Side-chain choices in a minibinder against an ascorbate-specific EIIA component

A binder at this site has to cover nonpolar side chains while accommodating the polar and positively charged groups around them, which are costly to bury without partners. The target is the ascorbate-specific PTS system EIIA component from Streptomyces, and the binder is a helical protein of 93 residues. All structures and effects on binding described here are computed, not measured.

Target sequence: MLSELLTEEKIRFSADRLSWREAVTQVAEPLLTAGDITAEYVDAMIASIEAGGTYIDLGFGIALAHTRPEKGAVRTSISMLRLEEPAPLLDRPEHAVDLYFCFAAVDATAHTQAMSSLARILSDTETREALRAARSAADVHRLITAFEEKK

Starting binder sequence: PSLLEKEEKRKLLETKIGIYGFEFLEIKEYIDEKQIQKIHDELTDEEKEIFKKLVKTKNPKEFVKVGMDAAENTGVDVLELFDKIFDLLEKHV

The predicted pose of the binder on its target:
């Protein structure tokens, strides 16, 4: 269940004007602090974006920062950062992102369940709009939990 | 609907398929041919044809092309198909 991974302490908001590097670093911070990923994992994600470009842009202003688990994934985990001011990936305006996720996986079953939940949640227009209107981490977590309980 | 509304609906569908494509390709890194076959075997004949093409895609752009072609050229509701595929992924992985 995505709601079991994306807990309130892993949901952050920022009103600051961030670069994409700062956004990726900040979305990763709750997972790094919890010991779910290593500093090397964060470095690897940034390097992957710099080398591979904008492949983590899911559309709708959403990005999923991640890399290979051998780069430093310790526990399957996910975090979210919502920005008031979009941080365009690689400073490209066509890749403006205001909803960053960071994801790491070490377990195929949990990975599959999280990716499945994200696909459905992020493709659902009403839920995406609600995530952008949410005013607290608790509101975000309730939205995710409610969406998953409807199945 | 106006041409603008039709264009907007097409772009919305493309983006939704892209999200499913991204997540499918992430999951595919963790599954084997036996698990793929189990999903395949639970699909209808028309769905099987689409699924075989989806499995062969290497990036979200290719996935979107397959999904959009299916949406435009078959009677299959591709978003319902993706929901079914993800249910089967959760079941077999």
């Amino acid at each position: 269940m995505l709601s079991e991974l994306l807990t309130e302490e892993k949901i952050r908001f920022s009103a600051d004007r961030l670069s994409w590097r700062e956004a990726v670093t900040q979305v990763a911070e709750p997972l790094l602090t919890a010991g779910d990923i290593t500093a090397e994992y964060v470095d690897a994600m940034i390097a992957s974006i710099e080398a591979g470009g904008t492949y983590i842009d899911l559309g709708f202003g959403i990005a999923l920062a991640h890399t290979r688990p051998e780069k430093g994934a310790v526990r399957t985990s996910i975090s979210m950062l919502r920005l008031e001011e979009p941080a365009p990936l690689l400073d490209r305006p066509e890749h403006a992102v205001d909803l960053y996720f960071c994801f790491a996986a070490v377990d195929a079953t949990a990975h599959t369940q999280a990716m499945s939940s994200l696909a459905r949640i992020l493709s659902d227009t009403e839920t995406r709009e609600a995530l952008r209107a949410a005013r607290s981490a608790a509101d975000v977590h309730r939205l995710i939990t409610a969406f998953e309980e409807k199945k | 609907p106006s041409l603008l509304e039709k264009e907007e609906k097409r772009k919305l569908l493309e983006t939704k398929i892209g999200i499913y494509g991204f997540e499918f390709l992430e999951i595919k890194e963790y599954i084997d041919e036996k698990q793929i076959q189990k999903i395949h075997d639970e699909l209808t004949d028309e769905e099987k044809e689409i699924f075989k093409k989806l499995v062969k895609t290497k990036n979200p752009k290719e996935f979107v092309k397959v999904g959009m072609d299916a949406a435009e050229n078959t009677g299959v509701d591709v978003l319902e198909l993706f929901d079914k595929i993800f249910d089967l992924l959760e079941k077999h992985v």

Each mutant carries one substitution in the binder and is compared with the working design, the best sequence so far, which at first is the starting binder.

Q: Leu12, in the binder's first helix, rests against target Phe60. What follows from changing leucine 12 to phenylalanine?

A: The mutant is predicted to bind far worse. No reliable bound arrangement emerges, so its contacts are unknown. The rigid ring may be too bulky for the space beside target Phe60.

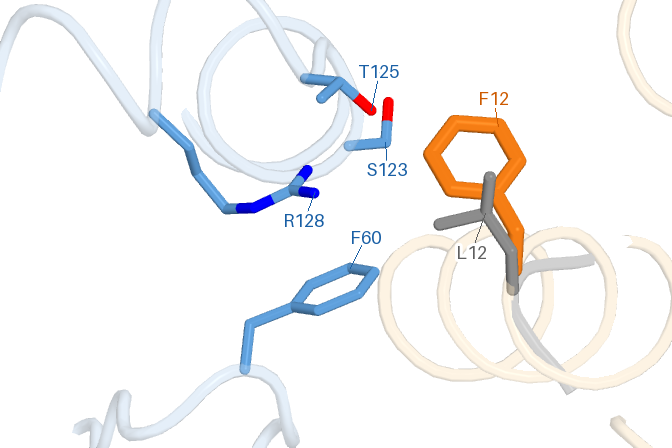
Leucine 12 to phenylalanine, overlaid on the working design's pose, with the old side chain gray, the new one orange, and target Phe60, Ser123, Thr125 and Arg128 blue. Only one of the repeated predictions is pictured each time, with dashes for its possible hydrogen bonds; only those that persist from model to model count as bonds in the text.

Q: Pro60, in the binder's fourth helix, has no lasting contact with the target. What does proline 60 to glutamine do?

A: It is predicted to be harmless but brings no gain, so proline stays. Glutamine also lies away from the target, which probably explains the indifference.

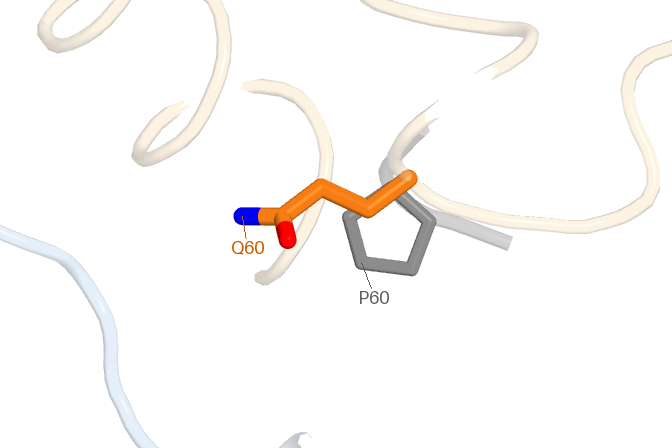
Proline 60 to glutamine, with no target residue near enough to draw.

Q: Binder Phe22, in the first helix, lies against target Leu58, Leu64 and His66. How does phenylalanine 22 to isoleucine fare?

A: The substitution is predicted to be very damaging, and the binder can no longer be placed with confidence. Isoleucine is also nonpolar, but its shorter, branched shape probably cannot span the patch that the flat ring covers.

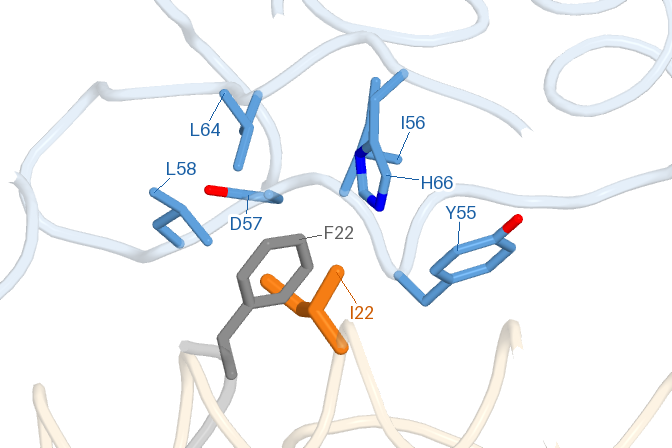
Phenylalanine 22 to isoleucine, near target Leu58, Leu64 and His66.

Q: Binder Thr15, in the first helix, meets the target loop at Gly59 and Phe60. What is the effect of threonine 15 to glycine?

A: This mutant is predicted to bind far better and becomes the working design. Glycine only grazes target Phe60, while binder Ile19 gains contact with target Ser123. Although glycine usually destabilizes a helix, removing the side chain here may let the helix settle more closely against the target.

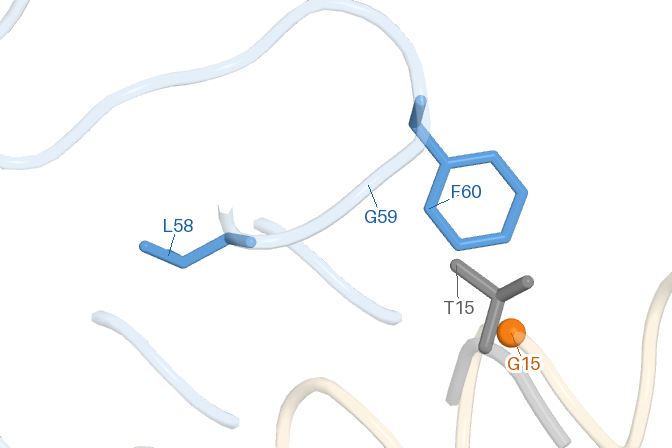
Threonine 15 to glycine, beside target Leu58, Gly59 and Phe60.

Q: Binder Glu23, in the first helix, touches Met115 and Ala119 on a target helix. What happens on shortening glutamate 23 to aspartate?

A: The change is predicted to be very harmful. Aspartate keeps target Met115 and hydrogen-bonds to target His111, but leaves Ala119, and binder Ile19 loses target Ser123. A charge held closer to the backbone may be harder to accommodate against this largely nonpolar surface.

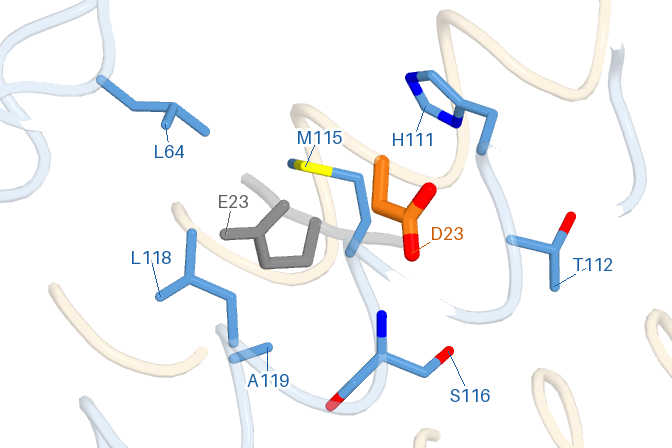
Glutamate 23 to aspartate, near target His111, Met115 and Ala119.

Q: Binder Ile19, in the first helix, nestles among target Phe60, Ala119, Leu122 and Ser123. What does isoleucine 19 to methionine do?

A: The mutant is predicted to bind much worse. Methionine trades target Ala119 for Leu58. Binder Tyr20 also loses target Ser123, and binder Asp87 loses its salt bridge to target Lys151. The longer, flexible chain may seat the binder differently from compact isoleucine.

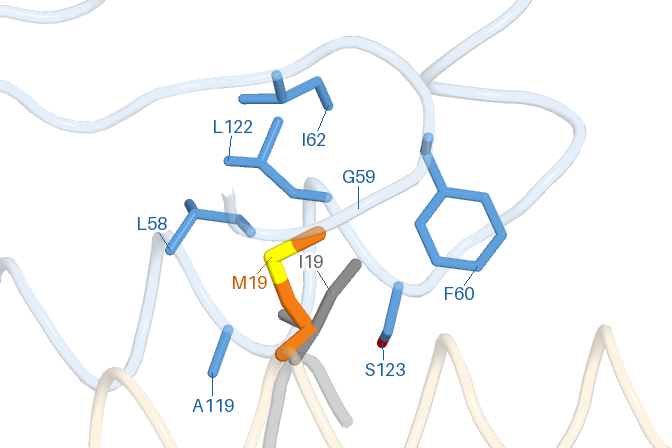
Isoleucine 19 to methionine, among target Leu58, Phe60, Ala119, Leu122 and Ser123.

Q: Binder Gly15 makes only glancing contact with target Phe60. How does glycine 15 to aspartate compare?

A: It is predicted to be harmful, so glycine stays. Aspartate presses against target Phe60, as threonine does. Both fare worse than glycine, suggesting that a side chain here gets in the way of the target loop.

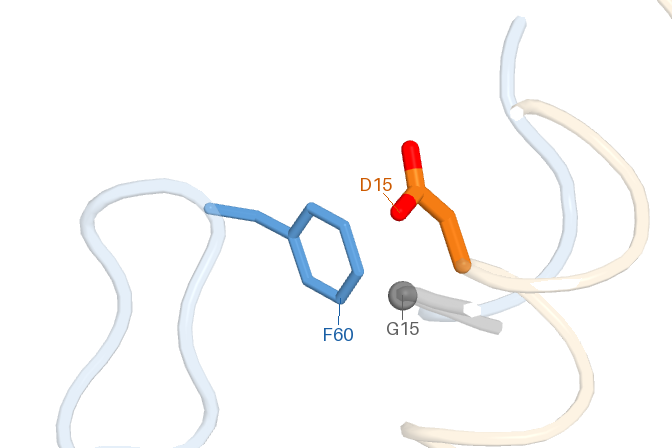
Glycine 15 to aspartate, beside target Phe60.

Q: Binder Ile19 still contacts target Phe60, Ala119, Leu122 and Ser123. What about isoleucine 19 to tyrosine?

A: The substitution is predicted to be severely damaging, leaving no dependable model of the complex. A large ring with a polar tip probably fits poorly in a hollow that suits isoleucine.

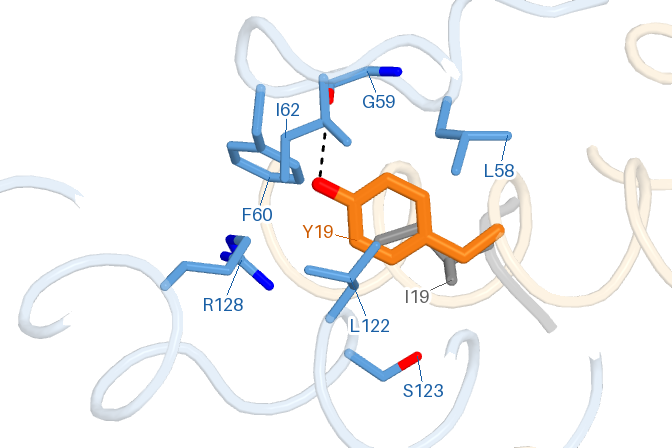
Isoleucine 19 to tyrosine, near target Phe60, Leu122 and Ser123.

Q: Binder Lys16, in the first helix, leans on target Ser123. What comes of changing lysine 16 to arginine?

A: Arginine is predicted to be tolerated, without an advantage, and is not kept. It preserves the contact and adds hydrogen bonds with target Ser123, involving the backbone of each residue. The two long, positive side chains appear to do much the same job.

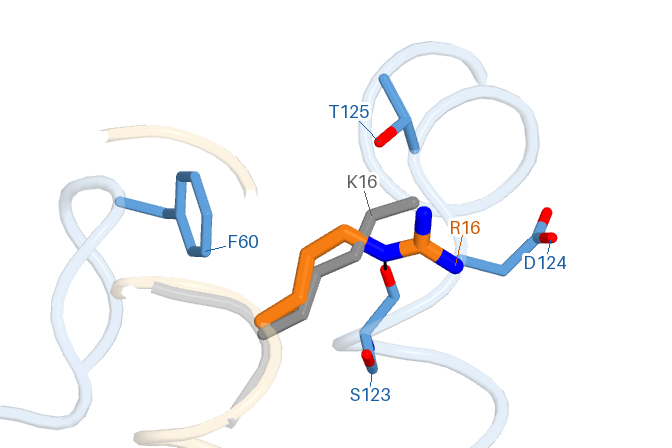
Lysine 16 to arginine, near target Phe60, Ser123, Asp124 and Thr125.

Q: Binder Tyr20, in the first helix, covers target Ala119 and Ser123. How does tyrosine 20 to methionine fare?

A: The mutant is predicted to bind about as well, and tyrosine stays. Methionine retains only target Ser123, while binder Ile19 picks up target Leu58. The aromatic ring seems dispensable here.

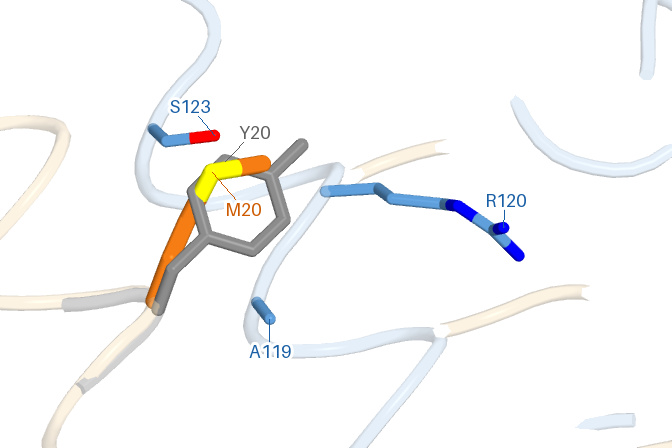
Tyrosine 20 to methionine, facing target Ala119, Arg120 and Ser123.

Q: Binder Glu90, in the fifth helix, hydrogen-bonds to target Ser116 and forms salt bridges with target Arg120 and Lys151. What does glutamate 90 to proline do?

A: It is predicted to be very harmful, and the binder's position becomes uncertain. Proline removes the charge and, lacking a backbone amide hydrogen, tends to break helices. Either effect could be responsible.

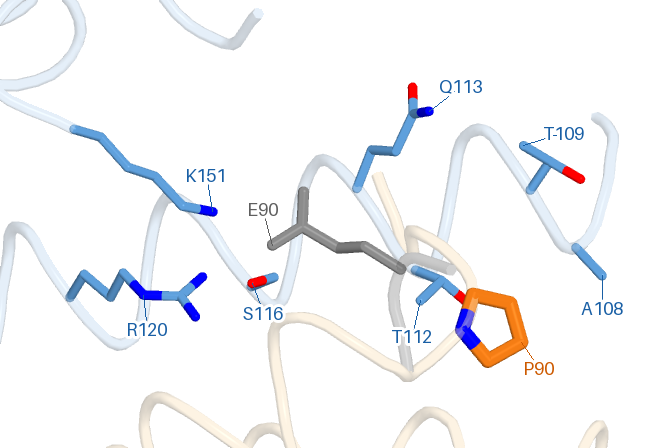
Glutamate 90 to proline, overlaid on the working design's pose, near target Ser116, Arg120 and Lys151.

Q: Binder Leu89, in the fifth helix, just brushes target Thr112. What is the effect of leucine 89 to valine?

A: The mutant is predicted to bind worse. Valine makes firmer contact with target Thr112, so the contacts do not explain the loss. Its weaker preference for helices is one possible cause.

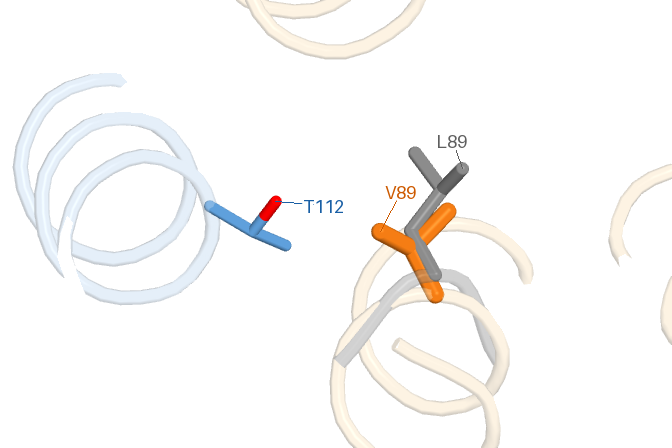
Leucine 89 to valine, beside target Thr112.

Q: Binder Asp83, in the fifth helix, holds target Arg120 through a salt bridge and a hydrogen bond from its own backbone. What happens on lengthening aspartate 83 to glutamate?

A: The change is predicted to be harmless, though no better, and is not carried forward. Glutamate keeps both interactions and lies along target Arg120, while binder Tyr20 gains a hydrogen bond to target Ser123. Either length apparently brings the negative charge within reach.

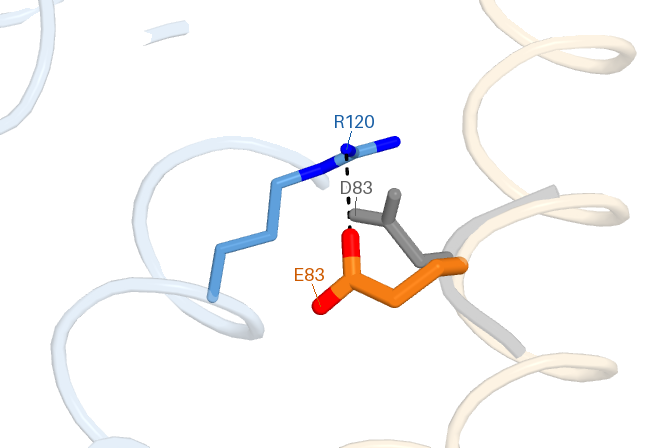
Aspartate 83 to glutamate, beside target Arg120.

Q: Binder Phe86, in the fifth helix, sits over target Ser116 and Ala119. How does phenylalanine 86 to glutamate compare?

A: This mutant is predicted to bind far worse. Glutamate leaves both residues and forms a salt bridge with target Arg120. Binder Phe22 and Glu23 gain contact with target Met115 and Ser116, respectively, but binder Tyr20 loses target Ala119 and Ser123, and binder Asp83 loses its backbone hydrogen bond. The new charge pair probably cannot repay the lost ring packing and the rearrangement around it.

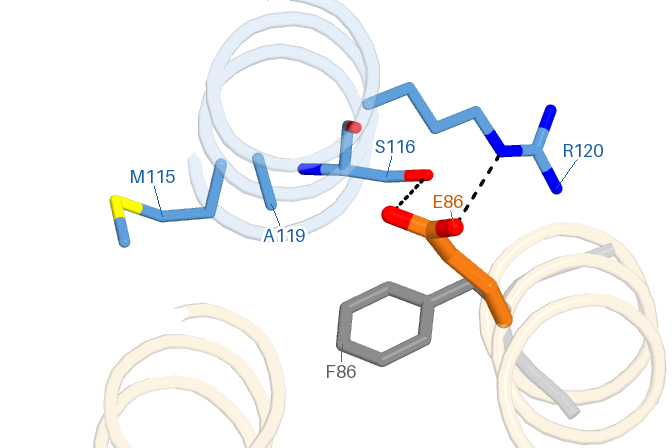
Phenylalanine 86 to glutamate, near target Met115, Ser116, Ala119 and Arg120.

Q: Binder Lys16 still rests on target Ser123. What about lysine 16 to histidine?

A: Histidine is predicted to be very damaging. It touches target Phe60 and Ser123 and hydrogen-bonds to target Arg128 and the Ser123 backbone, while binder Ile19 loses target Ser123. Unlike flexible lysine or arginine, the short ring may crowd this spot and disturb the neighboring packing.

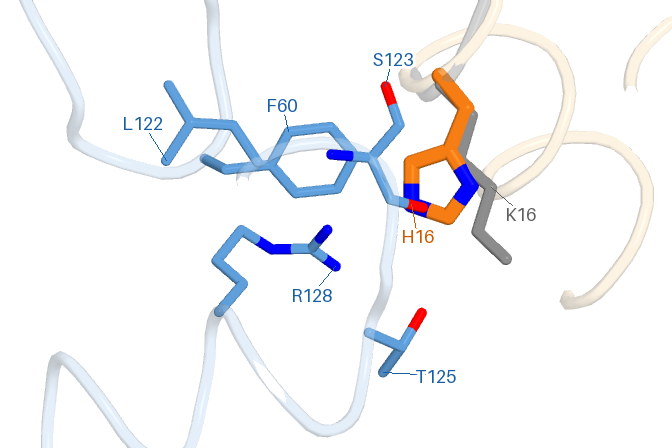
Lysine 16 to histidine, near target Phe60, Ser123 and Arg128.

Q: Binder Glu23 lies against target Met115 and Ala119. What follows from changing glutamate 23 to alanine?

A: The substitution is predicted to be helpful and joins Gly15 in the working design. Alanine keeps target Met115, and binder Tyr20 gains contact with target Arg120 and a hydrogen bond to target Ser123. Binder Phe22 and Phe86 give up target Ile56 and Ala119, respectively. Since both acids fare worse, the likely benefit is removing a charge from a largely nonpolar patch.

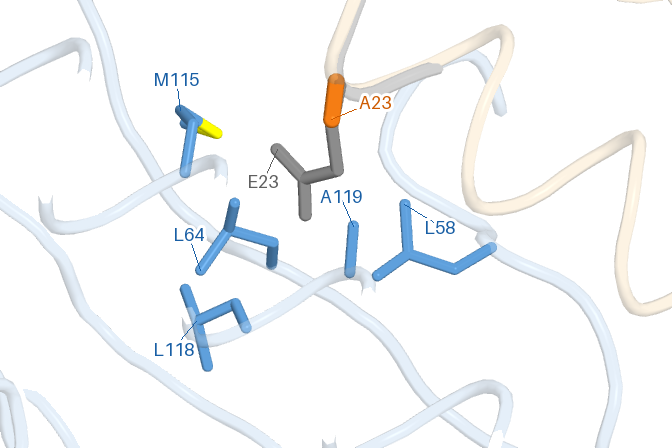
Glutamate 23 to alanine, near target Met115, Leu118 and Ala119.

Q: In this working design, binder Leu12 still touches target Phe60. What does leucine 12 to glutamate do?

A: The mutant is predicted to bind about equally well, so leucine stays. Glutamate keeps target Phe60, hydrogen-bonds to target Thr125 and forms a salt bridge with target Arg128. These bonds may only offset the cost of drawing charged groups out of water.

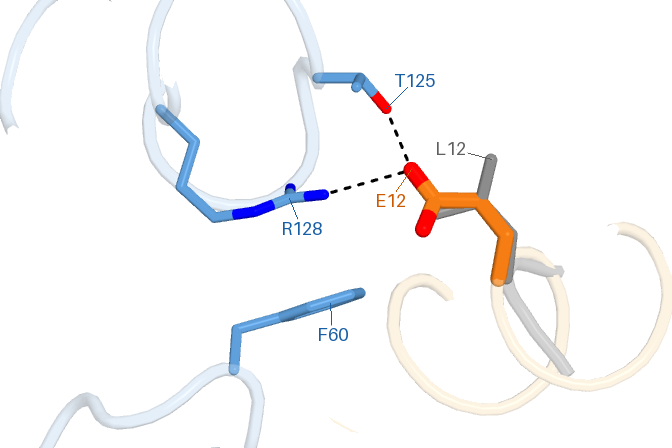
Leucine 12 to glutamate, near target Phe60, Thr125 and Arg128.

Q: Given the same contact between binder Leu12 and target Phe60, how does leucine 12 to valine fare?

A: Valine is predicted to be tolerated, with no gain, and is not kept. It scarcely reaches target Phe60 and Thr125, which suggests that close packing at this position contributes little.

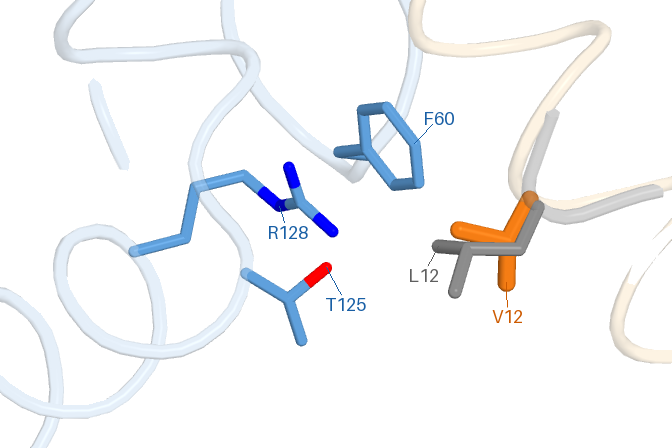
Leucine 12 to valine, near target Phe60, Thr125 and Arg128.

The best design overall combines threonine 15 to glycine with glutamate 23 to alanine. It is predicted to bind far better than the starting binder, and its interface is modelled with confidence.

Final binder sequence: PSLLEKEEKRKLLEGKIGIYGFAFLEIKEYIDEKQIQKIHDELTDEEKEIFKKLVKTKNPKEFVKVGMDAAENTGVDVLELFDKIFDLLEKHV

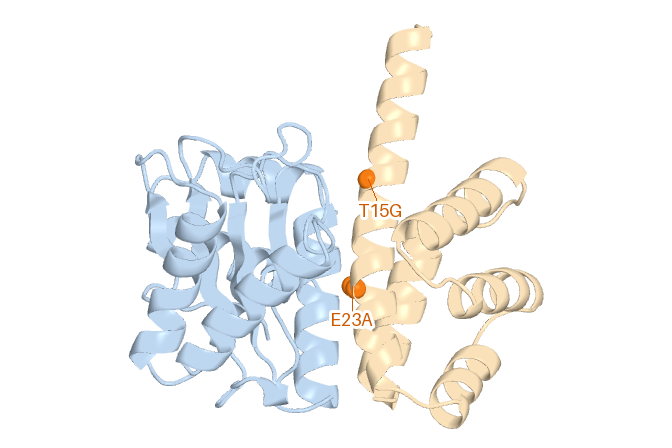
The whole final complex, with the target pale blue, the binder pale orange, and the changed binder positions 15 and 23 as orange spheres.

The predictions favor a binder whose first helix brings well-fitted nonpolar side chains to the target: a compact, branched Ile19 between target Phe60, Ala119 and Leu122, and an aromatic Phe22 over target Leu58, Leu64 and His66. Beside these, they favor small, uncharged binder residues, with glycine at 15 and alanine at 23. Binder position 16 suits a long, positive side chain, position 20 accepts tyrosine or methionine, and position 12 accepts leucine, valine or glutamate.

On the binder's fifth helix, the favored design places the Phe86 ring over target Ser116 and gathers acids at 83, 87 and 90 around target Arg120, with either acid serving at 83. Binder Glu26, Ile27, Tyr30, Asp87 and Val93 all contact the target in the model, but no mutant tests their importance.

The predictions argue against giving the binder phenylalanine at 12, threonine or aspartate at 15, histidine at 16, longer or bulkier side chains at 19, isoleucine at 22, acids at 23 or 86, valine at 89 or proline at 90. Across this site, they favor a good fit against the nonpolar surface over extra hydrogen bonds and salt bridges.